Mutations in a minibinder against a Spirochaetota pyrophosphokinase

The surface covered by the binder consists mainly of one face of a helix and the loop that follows it, where charged side chains lie among aliphatic and aromatic ones. It belongs to 2-amino-4-hydroxy-6-hydroxymethyldihydropteridine pyrophosphokinase from an unclassified member of the Spirochaetota. All structures and binding outcomes here are predictions, unsupported by any affinity measurement.

Target sequence: MAVVYIGLGSNMGDRAEYLRNAAELILSKCGASLMAESSIKETKAVDFKDQPDFLNQIIKIKTDLEPVVLLNHLKEIEIEMGRIYRFSKGPREIDIDILLYNDLVMNENTLKIPHPEILRRDFILEHLAELDPELTDPVSKKKYSEVLYHAGI

Starting minibinder, 70 residues: LIEAALKLPPDEGLQALGEKFVELINSPEGYDYLPQEEGLIVYEAHQKLPPEFREAYKEKMLQKVREKNQ

The two are predicted to dock like this:
């Protein structure tokens, strides 16, 4: 059983429904049990600004799936939910990312763990610290709660 | 799916949209990135074309996911 943190995002349609349906499908299709879920936070798009605001959430799950197999299931879920692939960094019906997988460090073309955006986005740090204030980045060995706190200096 | 596109009404531009959509989804390019203009064509196709095109899109994107990760 691996402990996995999954990022969920949506800025198209019924955003909250997309987040809820994604979580349900992840639990049913990835053989996963829910350990915790963060609050939902609304954020502005940072890369392509001419698009709607995002709702974001992190769920903490347990699964027996290996990282690449889990990724394949998550990509299939995005497609089954009706994600239309447009252009890079553009609007998304649903966006499902592996943020952390135990303390694994993986840097493949198709899968990077820890997710590169964790340390770049304050809302991700906030959600991870909300779920576990003691959670550490497997590369830097720093607690995400401490990274967030010092960024406030 | 090209046969279904050729049966679309030709005088409303739908046939041309269907043919371009079939070309785009069958491209060797990855499923997770398109140039902006082509991505907008794919989105227009979802709005205007019959449901069988949306289902074919899903099937093709699932195929690309499975091939890319093998």
């Amino acid at each position: 059983m691996a402990v996995v943190y999954i990022g969920l995002g949506s800025n198209m349609g019924d955003r909250a429904e997309y987040l809820r349906n994604a979580a349900e499908l992840i639990l049913s299709k990835c053989g996963a049990s829910l350990m915790a879920e963060s609050s939902i936070k609304e954020t502005k798009a940072v890369d392509f600004k001419d698009q709607p605001d995002f709702l974001n959430q992190i769920i903490k799950i347990k699964t027996d799936l290996e990282p690449v197999v889990l990724l394949n299931h998550l990509k299939e879920i995005e497609i089954e939910m009706g994600r239309i692939y447009r252009f890079s960094k553009g609007p998304r019906e649903i966006d499902i990312d592996i943020l952390l997988y135990n303390d694994l460090v993986m840097n493949e073309n198709t899968l990077k763990i820890p997710h590169p955006e964790i340390l770049r986005r304050d809302f991700i740090l906030e959600h991870l610290a909300e779920l576990d204030p003691e959670l550490t980045d497997p590369v830097s060995k720093k607690k995400y709660s401490e990274v967030l706190y010092h960024a406030g200096i | 799916l090209i046969e279904a596109a050729l049966k679309l009404p030709p005088d409303e531009g739908l046939q041309a949209l269907g043919e371009k959509f079939v070309e785009l989804i069958n491209s060797p390019e990855g499923y997770d990135y398109l140039p902006q203009e082509e991505g907008l064509i794919v989105y227009e196709a979802h709005q205007k074309l019959p449901p069988e095109f949306r289902e074919a899109y899903k099937e093709k994107m699932l195929q690309k996911v499975r091939e890319k990760n093998q």

All mutations are in the binder, and each variant is made from, and compared with, the best design so far.

Variant 1 combines p.Ile2Asn and p.Leu40Glu and ranks better. Loop position 2 makes no steady target contact either way. In helix 3, Glu40 grazes target Phe87, whereas leucine has no steady partner, and binder Lys58 now rests against target Glu80. The gain cannot be assigned to either mutation, and both carry forward.

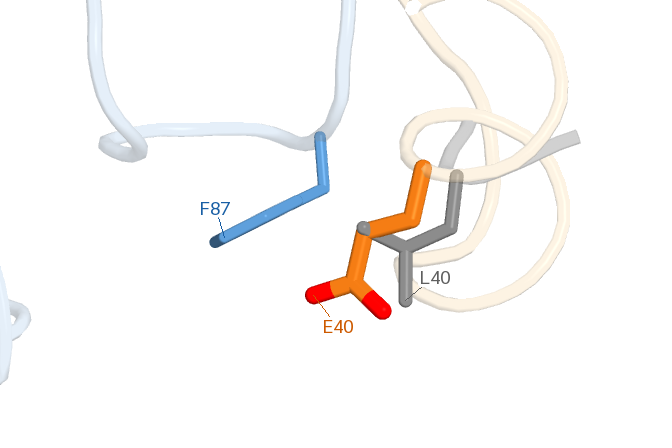
The p.Leu40Glu site with target Phe87, showing the old side chain in gray, the new one in orange and the target residue in blue. Each close-up shows one of several predicted models, with close polar atoms joined by dashes; some don't hold up in repeat predictions, and the text doesn't count them.

Variant 2, with p.Asp32Glu, p.Leu34Lys and p.Met61Gln, ranks far worse. Beforehand, binder loop residue Asp32 brushes target Tyr85, Leu34 shares a backbone hydrogen bond with target Arg86, and Met61 in helix 4 lies against target Ile79. The variant cannot be placed reliably, so its contacts are unknown.

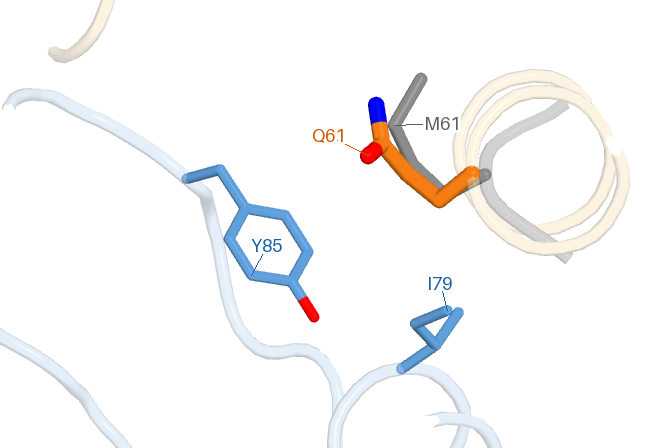
The p.Met61Gln site with target Ile79 and Tyr85.

Variant 3 carries p.Met61Gln alone, and predicted affinity is lower. Again no dependable binding arrangement emerges. In this background, polar glutamine may cover target Ile79 less well than hydrophobic methionine does.

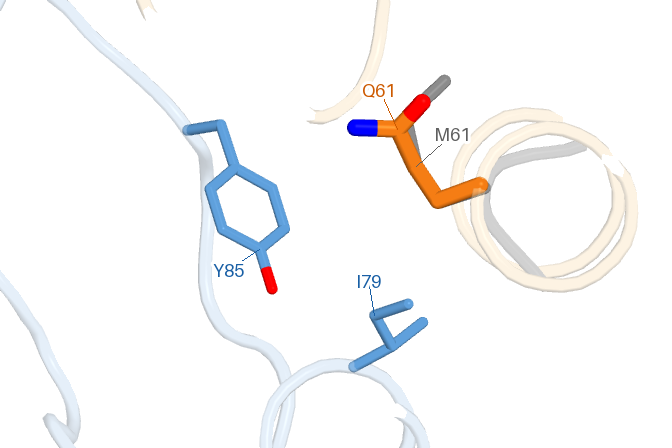
Target Ile79 and Tyr85 beside p.Met61Gln.

Variant 4 introduces p.Lys60Tyr and ranks better. Neither side chain at this helix 4 position steadily touches the target, suggesting an indirect effect. Binder Phe21 and Leu24 now meet target Tyr85, and Asp32 gains a salt bridge to target Arg83. Binder Tyr33 leaves target Ser88, and Tyr57 loses its hydrogen bond to the target Tyr85 backbone. The mutation is kept.

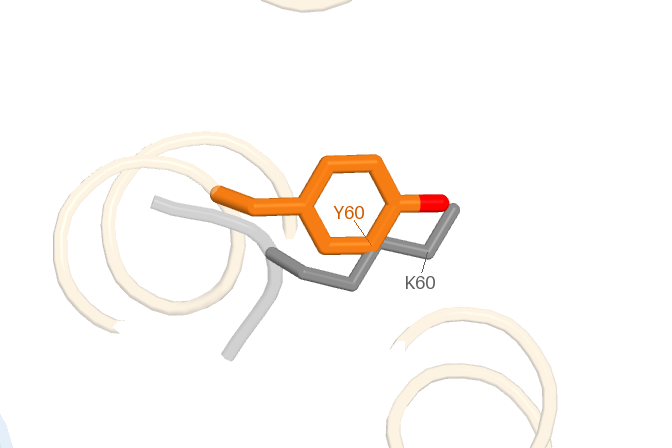
The p.Lys60Tyr site, with no target residue close enough to draw.

Variant 5, p.His46Tyr, leaves predicted affinity about the same. Either ring at this helix 3 position sits against target Ile84, so tyrosine appears to add little. Histidine stays.

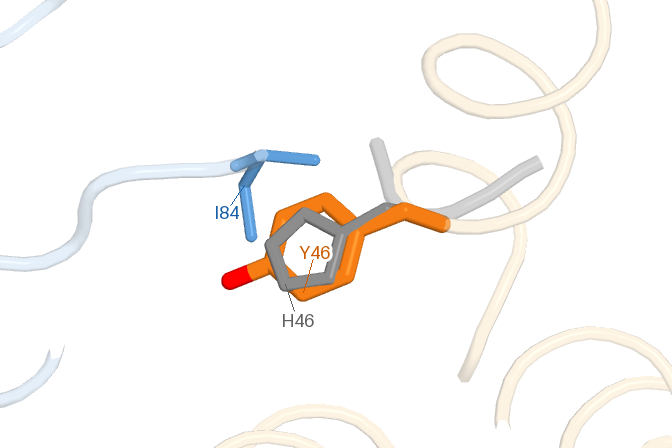
The p.His46Tyr site with target Ile84.

Variant 6 brings together p.Gln15Glu, p.Leu34Pro and p.His46Tyr, and predicted affinity is much lower. Gln15 in helix 2 has no steady contact to lose, while Leu34 engages target Arg86 and His46 meets target Ile84. The new complex is too uncertain to show what becomes of these contacts.

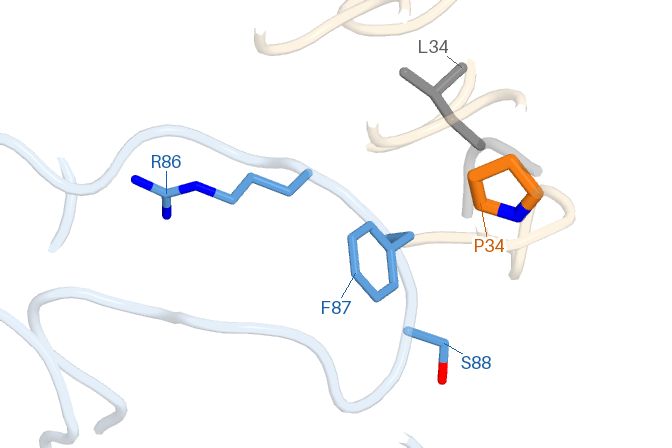
The p.Leu34Pro site with target Arg86, Phe87 and Ser88.

Variant 7, carrying p.Asp32Phe, p.Leu34Tyr and p.His46Met, ranks worse. Phe32 lies against target Lys75 and Tyr85 but lacks aspartate's salt bridge to target Arg83 and its hydrogen bonds to the target backbone at Arg86 and Ser88. Tyr34 keeps the backbone bond to target Arg86, and Met46 still meets target Ile84. Binder Leu24 and Tyr31 leave target Tyr85. The added aromatic packing may not repay these losses.

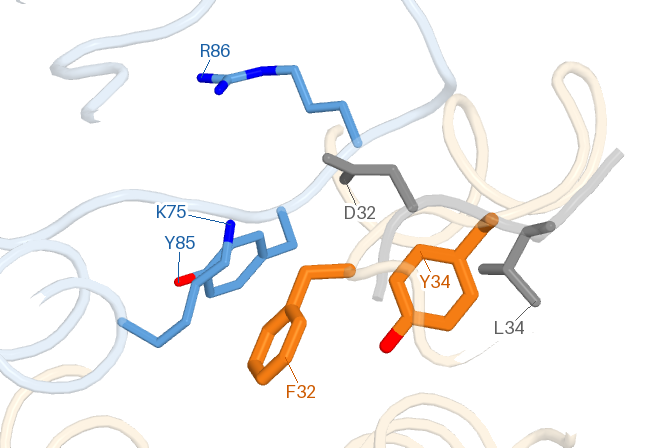
The p.Asp32Phe and p.Leu34Tyr sites with target Lys75, Tyr85 and Arg86, the old binder overlaid on the new pose.

Variant 8 pairs p.Leu34Pro with p.His46Tyr and ranks far worse, yielding no trustworthy complex. Since Tyr46 alone is neutral, suspicion falls on proline. It restricts the backbone and lacks an amide hydrogen, which may upset this design's pairing with target Arg86.

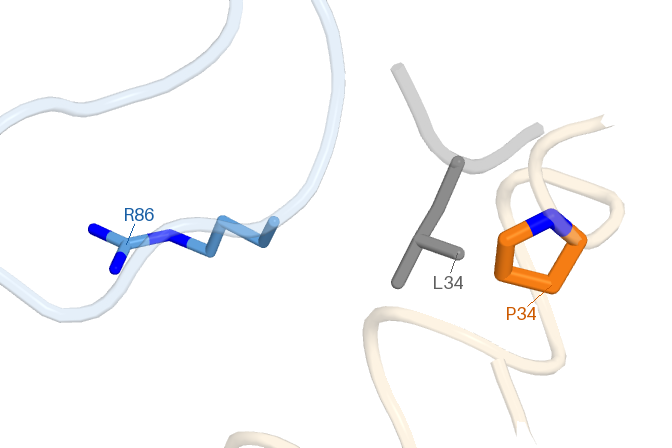
The p.Leu34Pro site with target Arg86, the variant overlaid on the earlier design's pose.

Variant 9 contains p.Lys7Asn, p.Gly13Ala and p.Glu55Lys, and predicted affinity is higher. These positions, in helices 1, 2 and 4, have no steady target contact before or after, and binder Lys58 loses contact with target Ile79. Alanine generally favors helices more than glycine does, but the contacts do not explain the gain. All three carry forward.

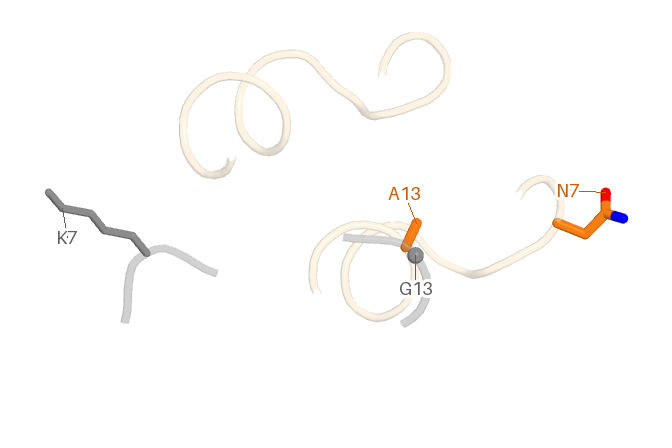
The p.Lys7Asn and p.Gly13Ala sites, the old binder overlaid on the new pose, with no target residue near enough to draw.

Variant 10, with p.Phe21Arg, p.Tyr31Phe and p.Glu40Asp, has much lower predicted affinity. Beforehand, Phe21 in helix 2 and loop residue Tyr31 both touch target Tyr85, while Glu40 meets target Phe87. Replacing an aromatic partner of Tyr85 with a charged one could be costly, but the variant's placement is unreliable and no mutation is isolated.

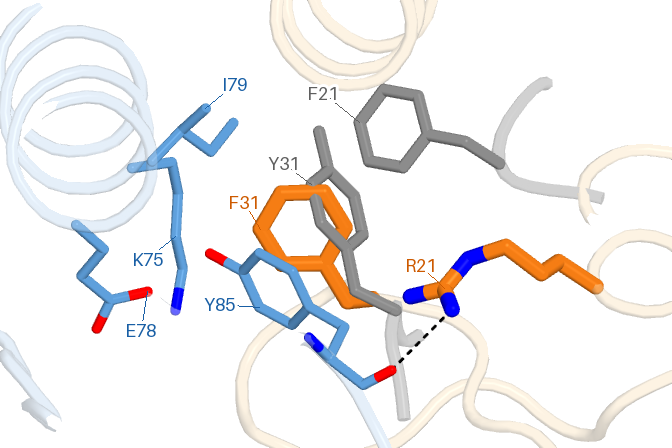
The p.Tyr31Phe and p.Phe21Arg sites with target Lys75, Glu78, Ile79 and Tyr85.

Variant 11 combines p.Leu34Phe and p.Gly39Asp and ranks far worse. Leu34 bonds to the backbone of target Arg86, and Gly39 in helix 3 just reaches target Arg86 and Phe87. Larger side chains might crowd this loop, although there is no reliable complex to confirm it.

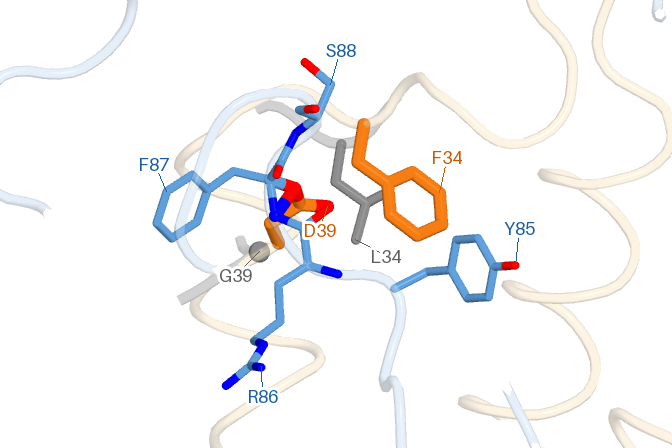
The p.Gly39Asp and p.Leu34Phe sites with target Tyr85, Arg86, Phe87 and Ser88.

For variant 12, p.Glu40Met with p.Leu62Val, predicted affinity is far lower. Met40 preserves the contact with target Phe87. In helix 4, Leu62 spans target Glu76, Ile79 and Glu80, whereas the shorter valine reaches only Ile79. Binder Asp32 also leaves target Tyr85. Reduced coverage of the target helix is a plausible cause, though Met40 may contribute.

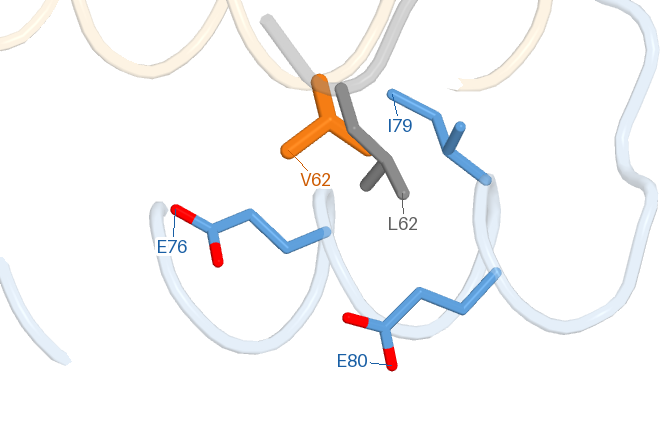
The p.Leu62Val site with target Glu76, Ile79 and Glu80.

Variant 13 carries p.Leu34Pro alone and ranks far worse. Leucine's packing and backbone bond with target Arg86 give way to an uncertain placement. Proline by itself is therefore enough to cause the drop in this background.

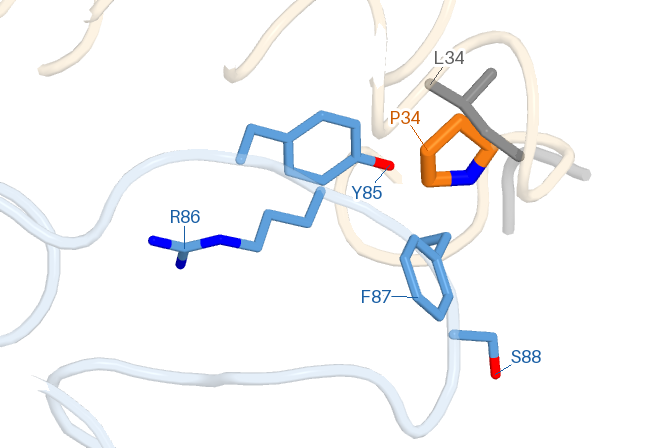
Target Tyr85, Arg86, Phe87 and Ser88 around p.Leu34Pro.

Variant 14, with p.Gln36Trp and p.His46Val, ranks much worse. Gln36 in helix 3 touches target Phe48 and Phe87, but tryptophan retains only Phe87. Val46 still meets target Ile84. Binder Asp32 leaves target Phe87 and Tyr57 leaves target Ile84, while Asn69 gains a hydrogen bond to target Asn72. The bulky indole may fit poorly, or valine may weaken the helix.

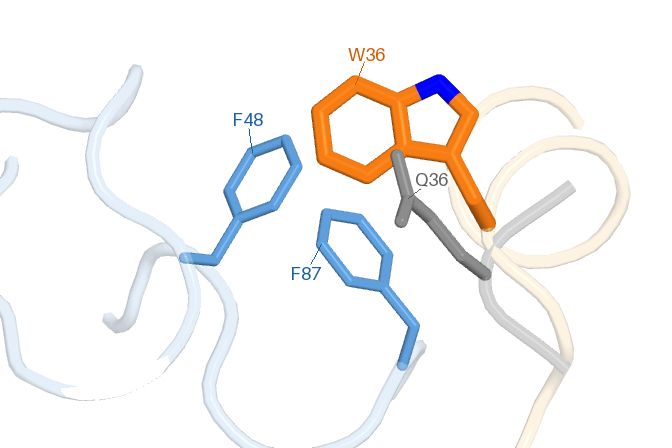
The p.Gln36Trp site with target Phe48 and Phe87.

Variant 15 introduces p.Tyr31Asp, and predicted affinity is much lower. The ring's contact with target Tyr85 is exchanged for packing and a backbone hydrogen bond at target Ser88. Neighboring binder Asp32 loses its salt bridge, hydrogen bond and packing with target Arg83, Arg86 and Phe87, respectively. The tyrosine probably helps position the binder loop.

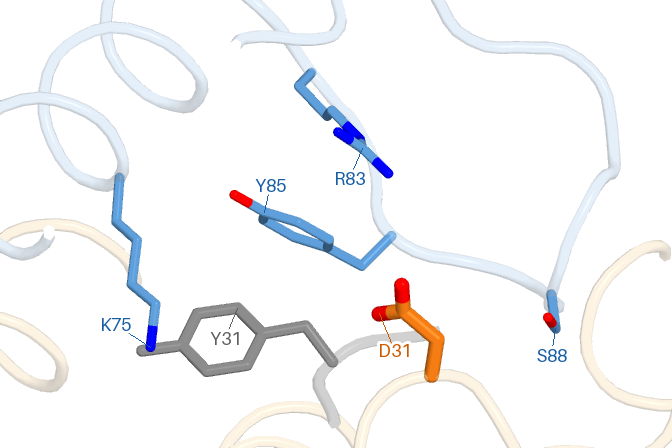
The p.Tyr31Asp site with target Lys75, Arg83, Tyr85 and Ser88.

Variant 16 combines p.Gln15Glu, p.Leu34Pro and p.Met61Gln and ranks better. Position 15 still has no steady contact. Pro34 rests on target Arg86 without the backbone bond, and Gln61 meets target Ile79 as methionine does. Binder Asp32 releases target Arg83, Tyr85 and Arg86, while Tyr33 gains target Tyr85. Pro34 and Gln61 each rank worse as single mutations, so their effects seem to depend on the surrounding sequence, perhaps through a rearranged loop. The contacts do not establish why the combination helps. All three are kept.

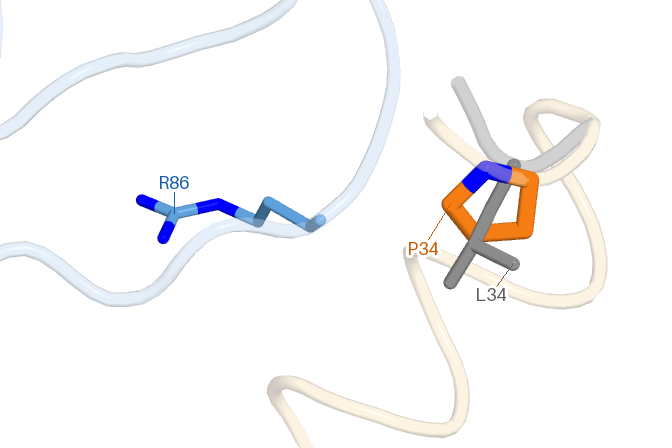
The p.Leu34Pro site with target Arg86.

Variant 17 carries p.Asp32Glu, p.Gln36Arg and p.Glu40Asp, and predicted affinity is higher. Position 32 remains without a steady partner, and the shorter Asp40 only grazes target Phe87. Arg36 preserves contact with target Phe48 and Phe87 and adds a salt bridge to target Asp50, while binder Glu29 reaches target Asn109. The charge pair is a plausible contributor, but it is not tested alone. All three are retained.

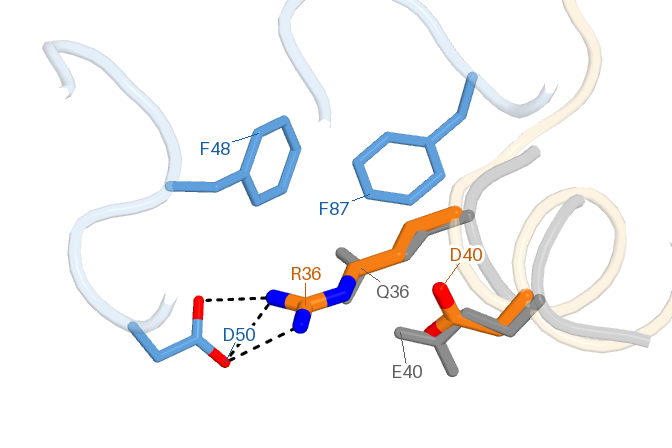
The p.Gln36Arg and p.Glu40Asp sites with target Phe48, Asp50 and Phe87.

Variant 17 is the best design overall. It ranks far better than the starting minibinder, and its interface is predicted with confidence.

Final sequence: LNEAALNLPPDEALEALGEKFVELINSPEGYEYPPREEGDIVYEAHQKLPPEFRKAYKEYQLQKVREKNQ

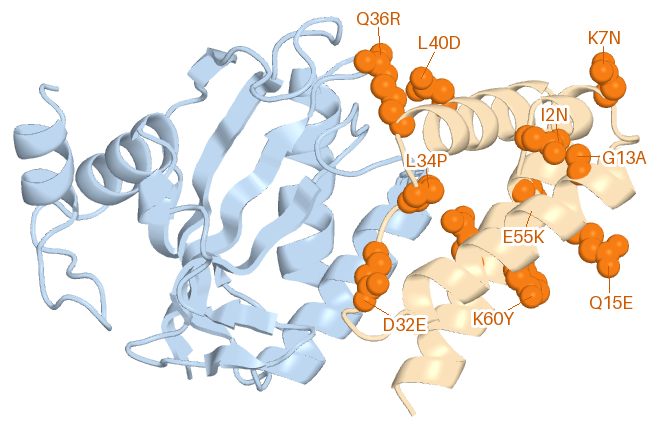
The final complex, with the target in pale blue, the binder in pale orange and side chains that differ from the start as orange spheres.

The predictions favor a binder that covers both the target helix and its adjoining loop. Target Tyr85 is met by aromatic and aliphatic side chains from binder Phe21, Leu24, Tyr31 and Tyr33, the last also hydrogen bonding to target Arg83. Target Ile84 is covered by the rings of binder Tyr43 and His46, with tyrosine about equally acceptable at 46. Binder position 36 appears to suit a long, positive side chain that lies against target Phe48 and Phe87 while reaching Asp50. Along the target helix, binder Lys58, Gln61, Leu62 and Val65 surround target Ile79, and binder Arg66 pairs with target Glu76.

The predictions disfavor aspartate at binder position 31 and, on evidence from combined mutations only, arginine at 21, phenylalanine at 32, tryptophan at 36, aspartate at 39 and valine at 62. Binder Pro34 and Gln61 are disfavored separately and are favored here only when introduced together with Glu15.